Q: The target is a DUF402 domain-containing protein from Actinomycetes.

Target sequence: MESGAAIRVEMTKWGDRPHWEYDGVYLGSDEHGEWLGFPVGTHYRRPGLDFVATFDGVTLVPAGGAAHLAAFNDERAKAAVYVDMTTPAAWEGHVLRSVDLDLDVVKLQDGTVYLDDEDEFAEHRVAYGYPDDVVAMAEASAASVLAAVTQGAAPYDGSAERWLGELALRRR

Starting minibinder: QESEEERERRRRVYKERKRILRKLYERGEEEGLNSRETYRLAIRSLREMGYSDEEIRAMFALYDFPGPTEEELEDLMQ

Folding the sequences together gives this model.
Amino acid sequence: MESGAAIRVEMTKWGDRPHWEYDGVYLGSDEHGEWLGFPVGTHYRRPGLDFVATFDGVTLVPAGGAAHLAAFNDERAKAAVYVDMTTPAAWEGHVLRSVDLDLDVVKLQDGTVYLDDEDEFAEHRVAYGYPDDVVAMAEASAASVLAAVTQGAAPYDGSAERWLGELALRRR
Amino acid sequence: QESEEERERRRRVYKERKRILRKLYERGEEEGLNSRETYRLAIRSLREMGYSDEEIRAMFALYDFPGPTEEELEDLMQ
Repeated sequence: MESGAAIRVEMTKWGDRPHWEYDGVYLGSDEHGEWLGFPVGTHYRRPGLDFVATFDGVTLVPAGGAAHLAAFNDERAKAAVYVDMTTPAAWEGHVLRSVDLDLDVVKLQDGTVYLDDEDEFAEHRVAYGYPDDVVAMAEASAASVLAAVTQGAAPYDGSAERWLGELALRRR
Repeated sequence: QESEEERERRRRVYKERKRILRKLYERGEEEGLNSRETYRLAIRSLREMGYSDEEIRAMFALYDFPGPTEEELEDLMQ
């Protein structure tokens, strides 16, 4: 996919339930995976809610089919890093699709790191009927991501700074 | 410096408020509401639960949790 190409993200909850949808730009790829840009003004939409971003963010689609999507936001966001546990994402043309599995790893601008939405995950695994292997995948990914973010291991070592810079330049 | 007990209390308040908002947003989705209608439902419900308007504003400002803009909130809370 060419740098600067328009893309769309279409997230669902388990069982093909609509979740967040939003548009962005393909920035490029590196050894960590593919990088997508979502500038100030990005309109995030889901049933019953919408949100317009007041910050720039870039999202890493990890190489190797990892079970998460990692967002890195500029200093205007409350969360510097926001990692969603998901099914491995897949492209269909310029549309990226993945299933949100509730669990999130968050790093705040002050460096505080925590796992979030364990209660939502506990409820949905029963209500939506998550298969045991999906539960195991989400929990393993969350533990691995939590450790990596806490330790500042790549790509949580500043690797996103280049891509935030690329996004800022594209806005002119 | 914040003690361990203070951090845990703050986290419990955060989690409870986030859980409450999530449930109210689910009601908006179930009722087929748009975001403005969903926020109005949430504000009404939180007032009925005894939250002050100051507390309600703080709940919508939770860490990157979806919520109305400050401009929208000023309009909605009149």

A: All structures and outcomes here are computed predictions, with no binding measurements behind them.

Q: The first round is L33V, where the binder's loop residue Leu33 only grazes the target's Gly48. What happens?

A: It comes out behind in the prediction. Val33 still grazes Gly48, and the binder's Pro66 gains contact with the target's Leu49. These contacts do not explain the decline.

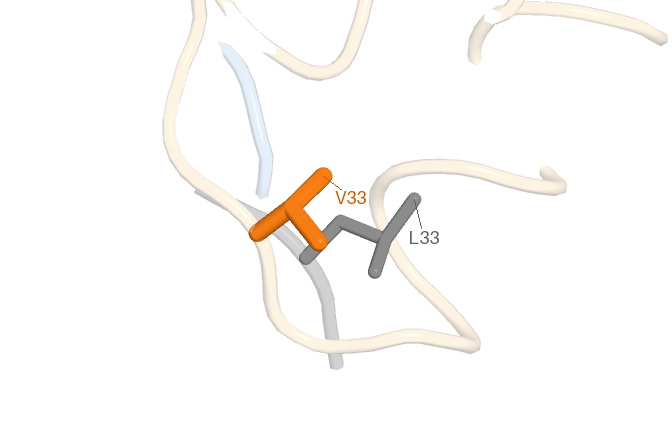
L33V, with the old side chain gray and the new one orange; target residues, blue in close-ups, are too distant to appear here. Dashes in these pictures mark polar contacts in a single prediction; only those that persist from model to model count as bonds in the text.

Q: What about R22Y+K23L+L62I? In the binder's first helix, Arg22 forms salt bridges with the target's Asp119 and Glu123 and rests against Glu120, while Lys23 pairs with Glu123. Leu62, in the third helix, brushes the target's Lys78.

A: The calculation strongly disfavors it and yields no reliable pose. Removing positive charges from an acidic patch is a plausible cause, though the substitutions are not separated.

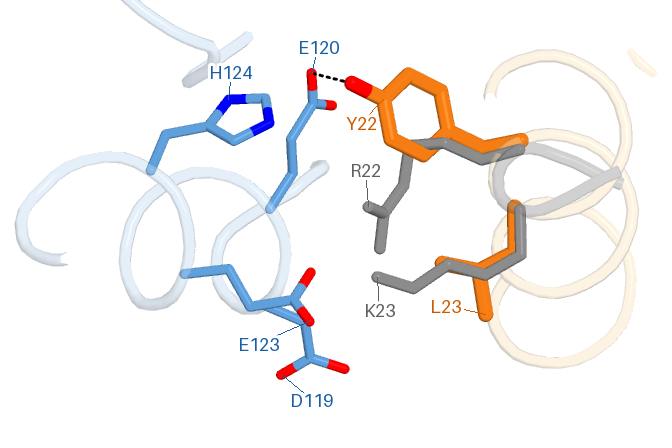
R22Y and K23L beside the target's Asp119, Glu120, Glu123 and His124.

Q: And R22K+Y25F+N34W? Besides Arg22, this changes the binder's Tyr25, lying against the target's Leu49, and Asn34, a loop residue skimming Gly48.

A: It is far inferior by the score, and the binder's placement is uncertain. Keeping a positive charge at 22 does not save this combination, but the culprit is unclear.

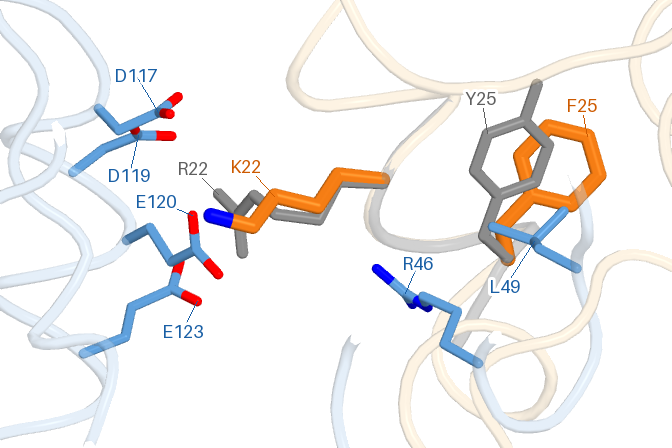
R22K and Y25F laid onto the earlier pose, near the target's Arg46, Leu49, Asp119, Glu120 and Glu123.

Q: How does D64V fare? The binder's loop residue Asp64 touches the target's Lys78 and Ala79 and hydrogen-bonds to their backbone.

A: It is expected to help, and becomes the best design so far. Val64 sits against the target's Ala79 and Tyr82. Nonpolar contact there apparently outweighs losing the hydrogen bonds, including one from the binder's Ser35 to the target's Asp50.

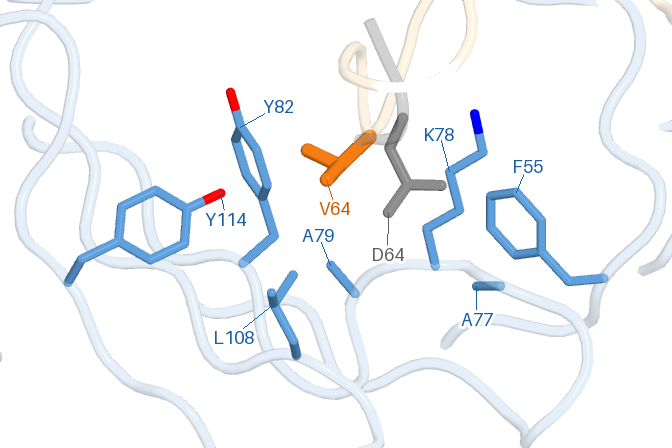
D64V near the target's Lys78, Ala79 and Tyr82.

Q: Next door, the binder's Phe65 leans on the target's Phe51. What does adding F65K do?

A: It comes out ahead in the prediction and is kept alongside D64V. Lys65 lies against the target's Trp20 and Phe51, and the binder's Glu29 gains a salt bridge to the target's Arg46. Lysine's long carbon chain may preserve packing while its charge suits nearby Asp84.

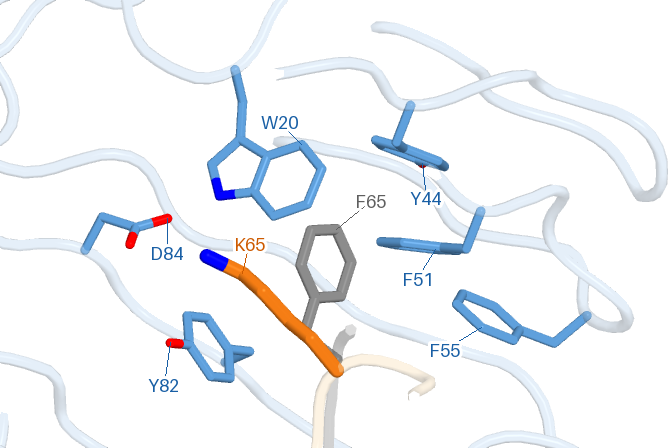
F65K among the target's Trp20, Phe51, Tyr82 and Asp84.

Q: Now A61P, in the binder's third helix, where the backbone of Ala61 hydrogen-bonds to the target's Lys78?

A: This is expected to hurt badly. Pro61 hardly reaches Lys78, the binder's Tyr63 loses its backbone hydrogen bond to that lysine, and the Glu29 salt bridge goes. Proline probably distorts the helix.

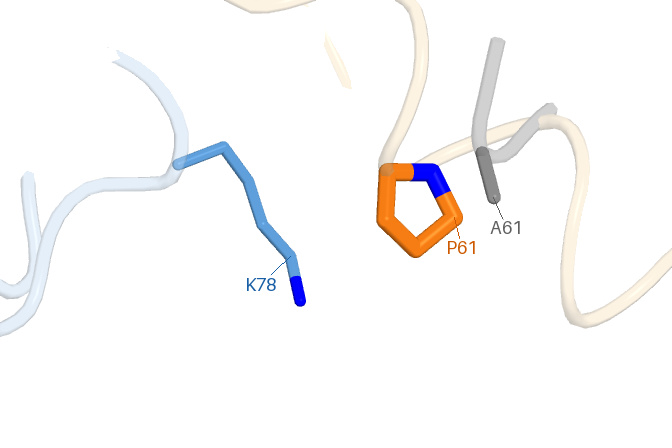
A61P beside the target's Lys78.

Q: Consider L33E+S35P+P66K. The binder's Leu33 grazes the target's Gly48; Ser35, in the second helix, touches Leu49 and hydrogen-bonds to the Asp50 backbone; and Pro66, in a loop, meets Phe51 and Phe55.

A: The prediction puts it far behind. Glu33 gains a backbone hydrogen bond with Gly48, while Pro35 touches Gly48, Leu49 and Asp50 without serine's hydrogen bond. Lys66 reaches the target's Trp20 but nears positively charged Arg46. That repulsion may contribute, though it is not isolated.

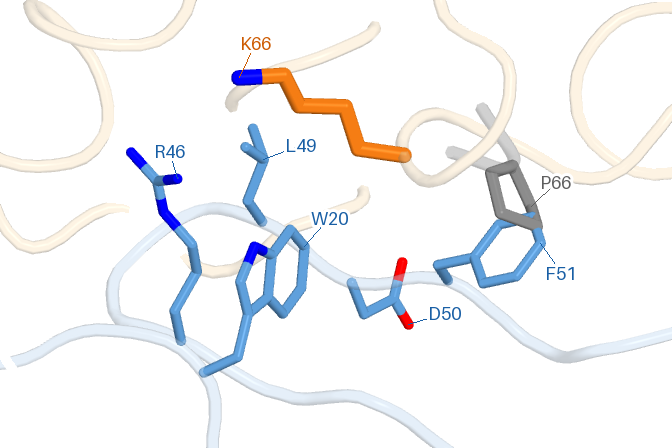
P66K near the target's Trp20, Arg46 and Phe51, with the old binder laid onto the new pose.

Q: What of R19S+R22F+Y25F? The binder's Arg19 just reaches the target's Asp119, Arg22 pairs with Asp119 and Glu123, and Tyr25 covers Leu49.

A: It is heavily disfavored by the calculation, and no trustworthy pose emerges. Again, stripping positive charge from opposite the acidic patch is a possible reason.

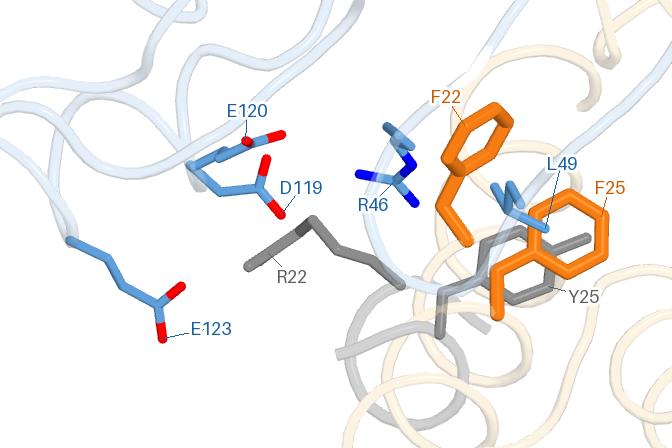
R22F and Y25F near the target's Arg46, Leu49, Asp119, Glu120 and Glu123.

Q: And Y14L+E29K+F60E? The binder's Tyr14 hydrogen-bonds to the target's Asp116, Glu29 pairs with Arg46 and touches Pro47, and Phe60 brushes Lys78.

A: By the score it is much inferior, with no dependable placement. Leucine cannot make tyrosine's hydrogen bond and lysine might repel Arg46, but any of the substitutions could be responsible.

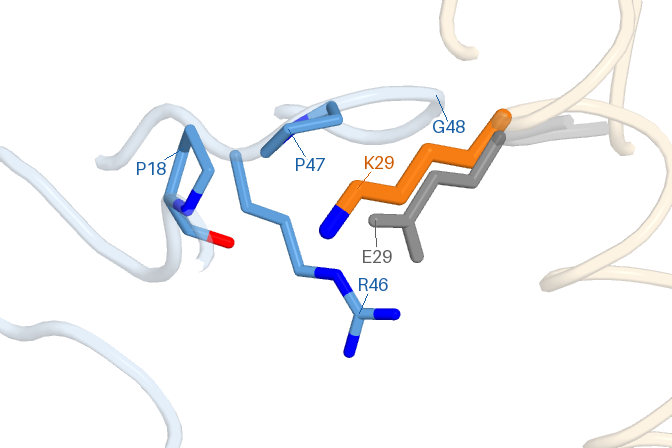
E29K laid onto the earlier pose, near the target's Arg46, Pro47 and Gly48.

Q: What does R22D do alone, replacing the binder arginine that pairs with the target's Asp119 and Glu123?

A: It is expected to hurt greatly. Asp22 loses those salt bridges and sits near the target's Asp117 and Glu120, so attraction likely turns to repulsion.

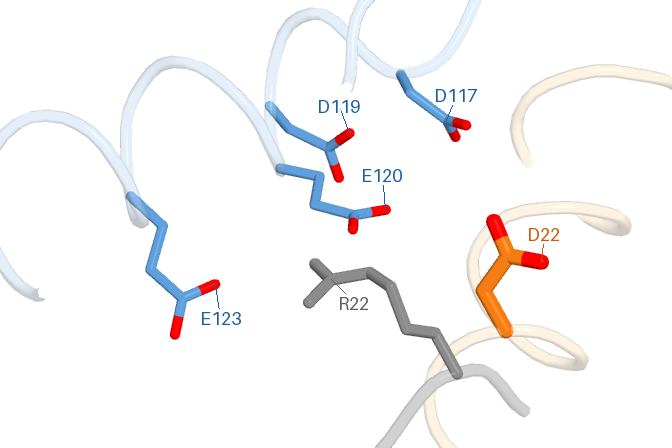
R22D facing the target's Asp117, Asp119, Glu120 and Glu123.

Q: How about E29D? The binder's Glu29, in the first helix, reaches the target's Arg46 and Pro47.

A: It comes out well behind in the prediction. Asp29 keeps the Pro47 contact but loses the salt bridge, probably because it is shorter.

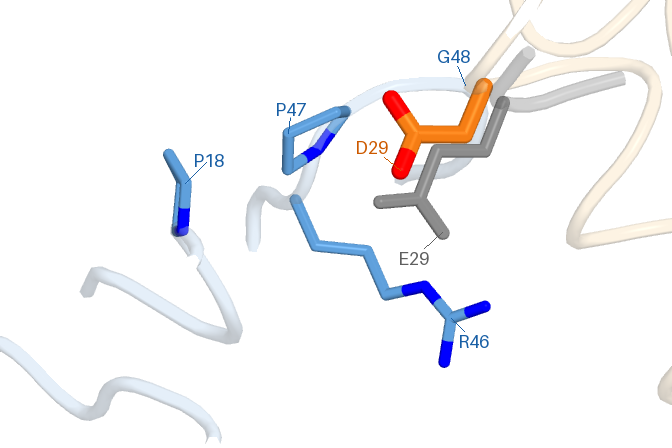
E29D near the target's Arg46 and Pro47.

Q: Take Y25R+E26D+Y39K. The binder's Tyr25 and Tyr39, in the first and second helices, both press on the target's Leu49, while Glu26 skims His124.

A: The calculation disfavors it by a wide margin. Arg25 retains Leu49 but crowds the target's like-charged Arg46, Asp26 has no consistent partner, and Lys39 only brushes Leu49 and Asp50. Repulsion and looser packing may both matter.

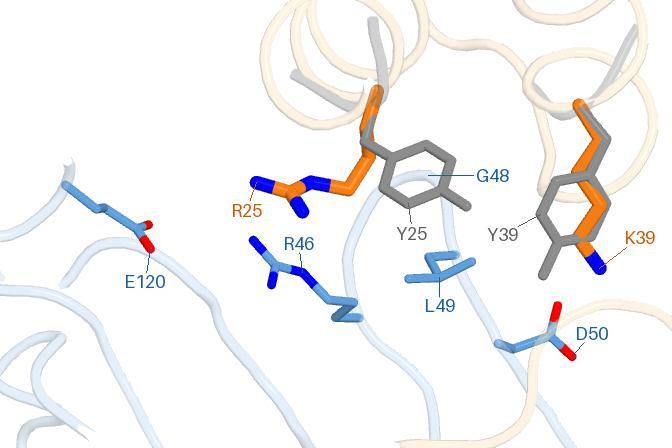
Y25R and Y39K around the target's Arg46, Leu49 and Asp50.

Q: What about R22Y by itself, at the binder arginine contacting the target's Asp119, Glu120 and Glu123?

A: It is far inferior by the score. Tyr22 still rests on Glu120, but its position's salt bridges vanish, as does Glu29's. Even a neutral replacement is costly, suggesting that arginine's charge pairing matters.

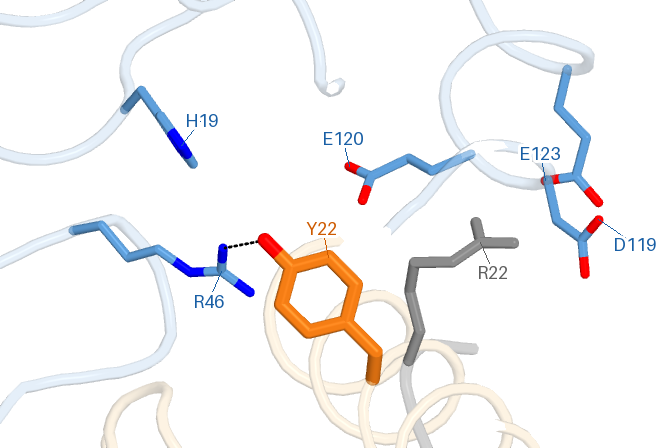
R22Y beside the target's Asp119, Glu120 and Glu123.

Q: And E29N, where the binder's Glu29 pairs with the target's Arg46 and touches Pro47?

A: The prediction leaves it far behind. Asn29 touches Pro47 without the salt bridge. Asparagine and aspartate are both shorter than glutamate, so reach may be the shared problem.

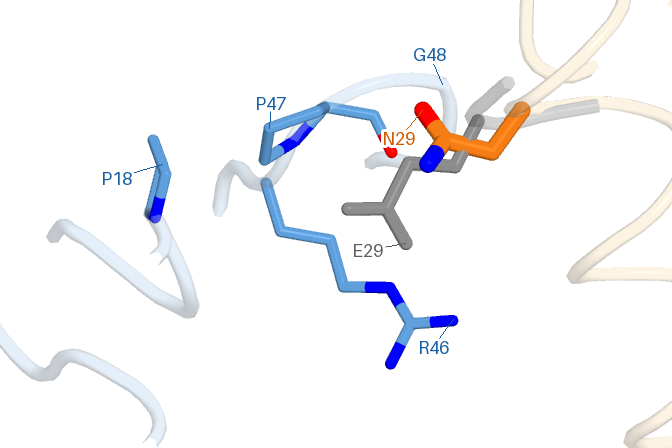
E29N near the target's Arg46 and Pro47.

Q: How does Y39I+A61E+P66I fare? The binder's Tyr39 rests on the target's Leu49, Ala61 bonds through its backbone to Lys78, and Pro66 meets Phe51 and Phe55.

A: It is favored by the calculation and becomes the best design so far. Ile39 merely brushes Phe51, Glu61 lies against Lys78, and Ile66 nestles among the target's Trp20, Tyr44, Phe51, Ala53 and Phe55. The binder's Arg11 gains a salt bridge to the target's Glu118, while Arg22 loses Asp119. Filling the aromatic pocket is an appealing explanation, but no substitution can take sole credit.

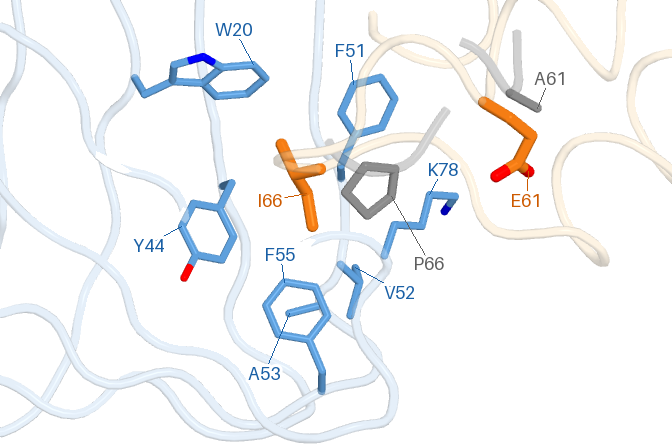
P66I and A61E with the target's Trp20, Tyr44, Phe51, Ala53, Phe55 and Lys78.

Q: What does R11I do to that design, where Arg11 in the binder's first helix pairs with the target's Glu118?

A: It comes out about level in the prediction and is not kept. Ile11 makes no lasting target contact, so this salt bridge seems dispensable.

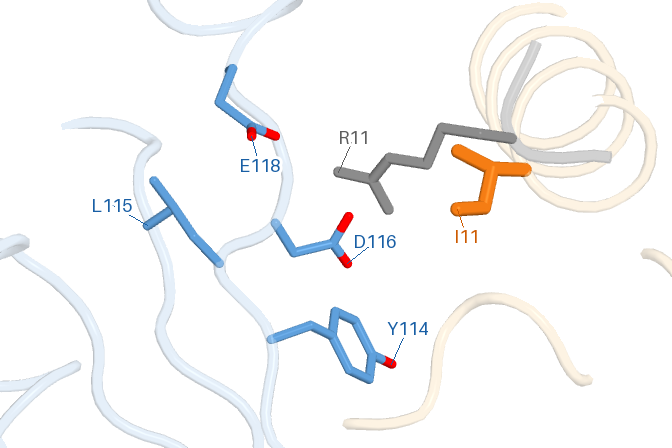
R11I near the target's Asp116 and Glu118.

Q: Which design is best overall?

A: The one carrying Y39I+A61E+D64V+F65K+P66I, which is far superior to the start by the score and has a confidently predicted interface.

Final sequence: QESEEERERRRRVYKERKRILRKLYERGEEEGLNSRETIRLAIRSLREMGYSDEEIRAMFELYVKIGPTEEELEDLMQ

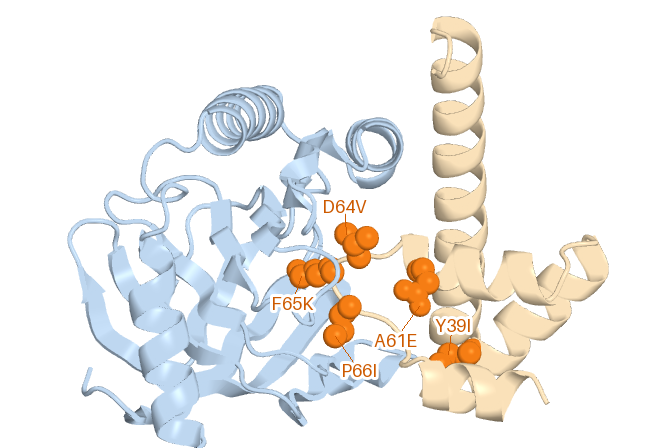
The final complex, with the target pale blue, the binder pale orange and the changed side chains as orange spheres.

Q: What does this target want from a binder?

A: The predictions favor a positively charged first helix against the target's acidic stretch. The binder's Lys18 pairs with Asp116 and Asp117, while Arg19, Arg22 and Lys23 meet Glu123, and Tyr14 hydrogen-bonds to Asp116. Arg22 is worth keeping, whereas Arg11 looks optional.

Around the target's Pro47 to Asp50, the binder's Tyr25 supplies packing, and Ser35 and Thr38 hydrogen-bond to the backbone. Glutamate is preferred at 29, although its Arg46 salt bridge is absent from the final model and may not be the whole reason.

In the binder's loop, the predictions favor branched nonpolar side chains flanking a lysine: Val64 against the target's Ala79, Tyr82 and Val106, Lys65 now against Tyr82 and paired with Asp84, and Ile66, seen only in combination, in the aromatic pocket. They disfavor aspartate or tyrosine at 22, shortening at 29, valine at 33 and proline at 61. More tentatively, they argue against positive charges close to the target's Arg46.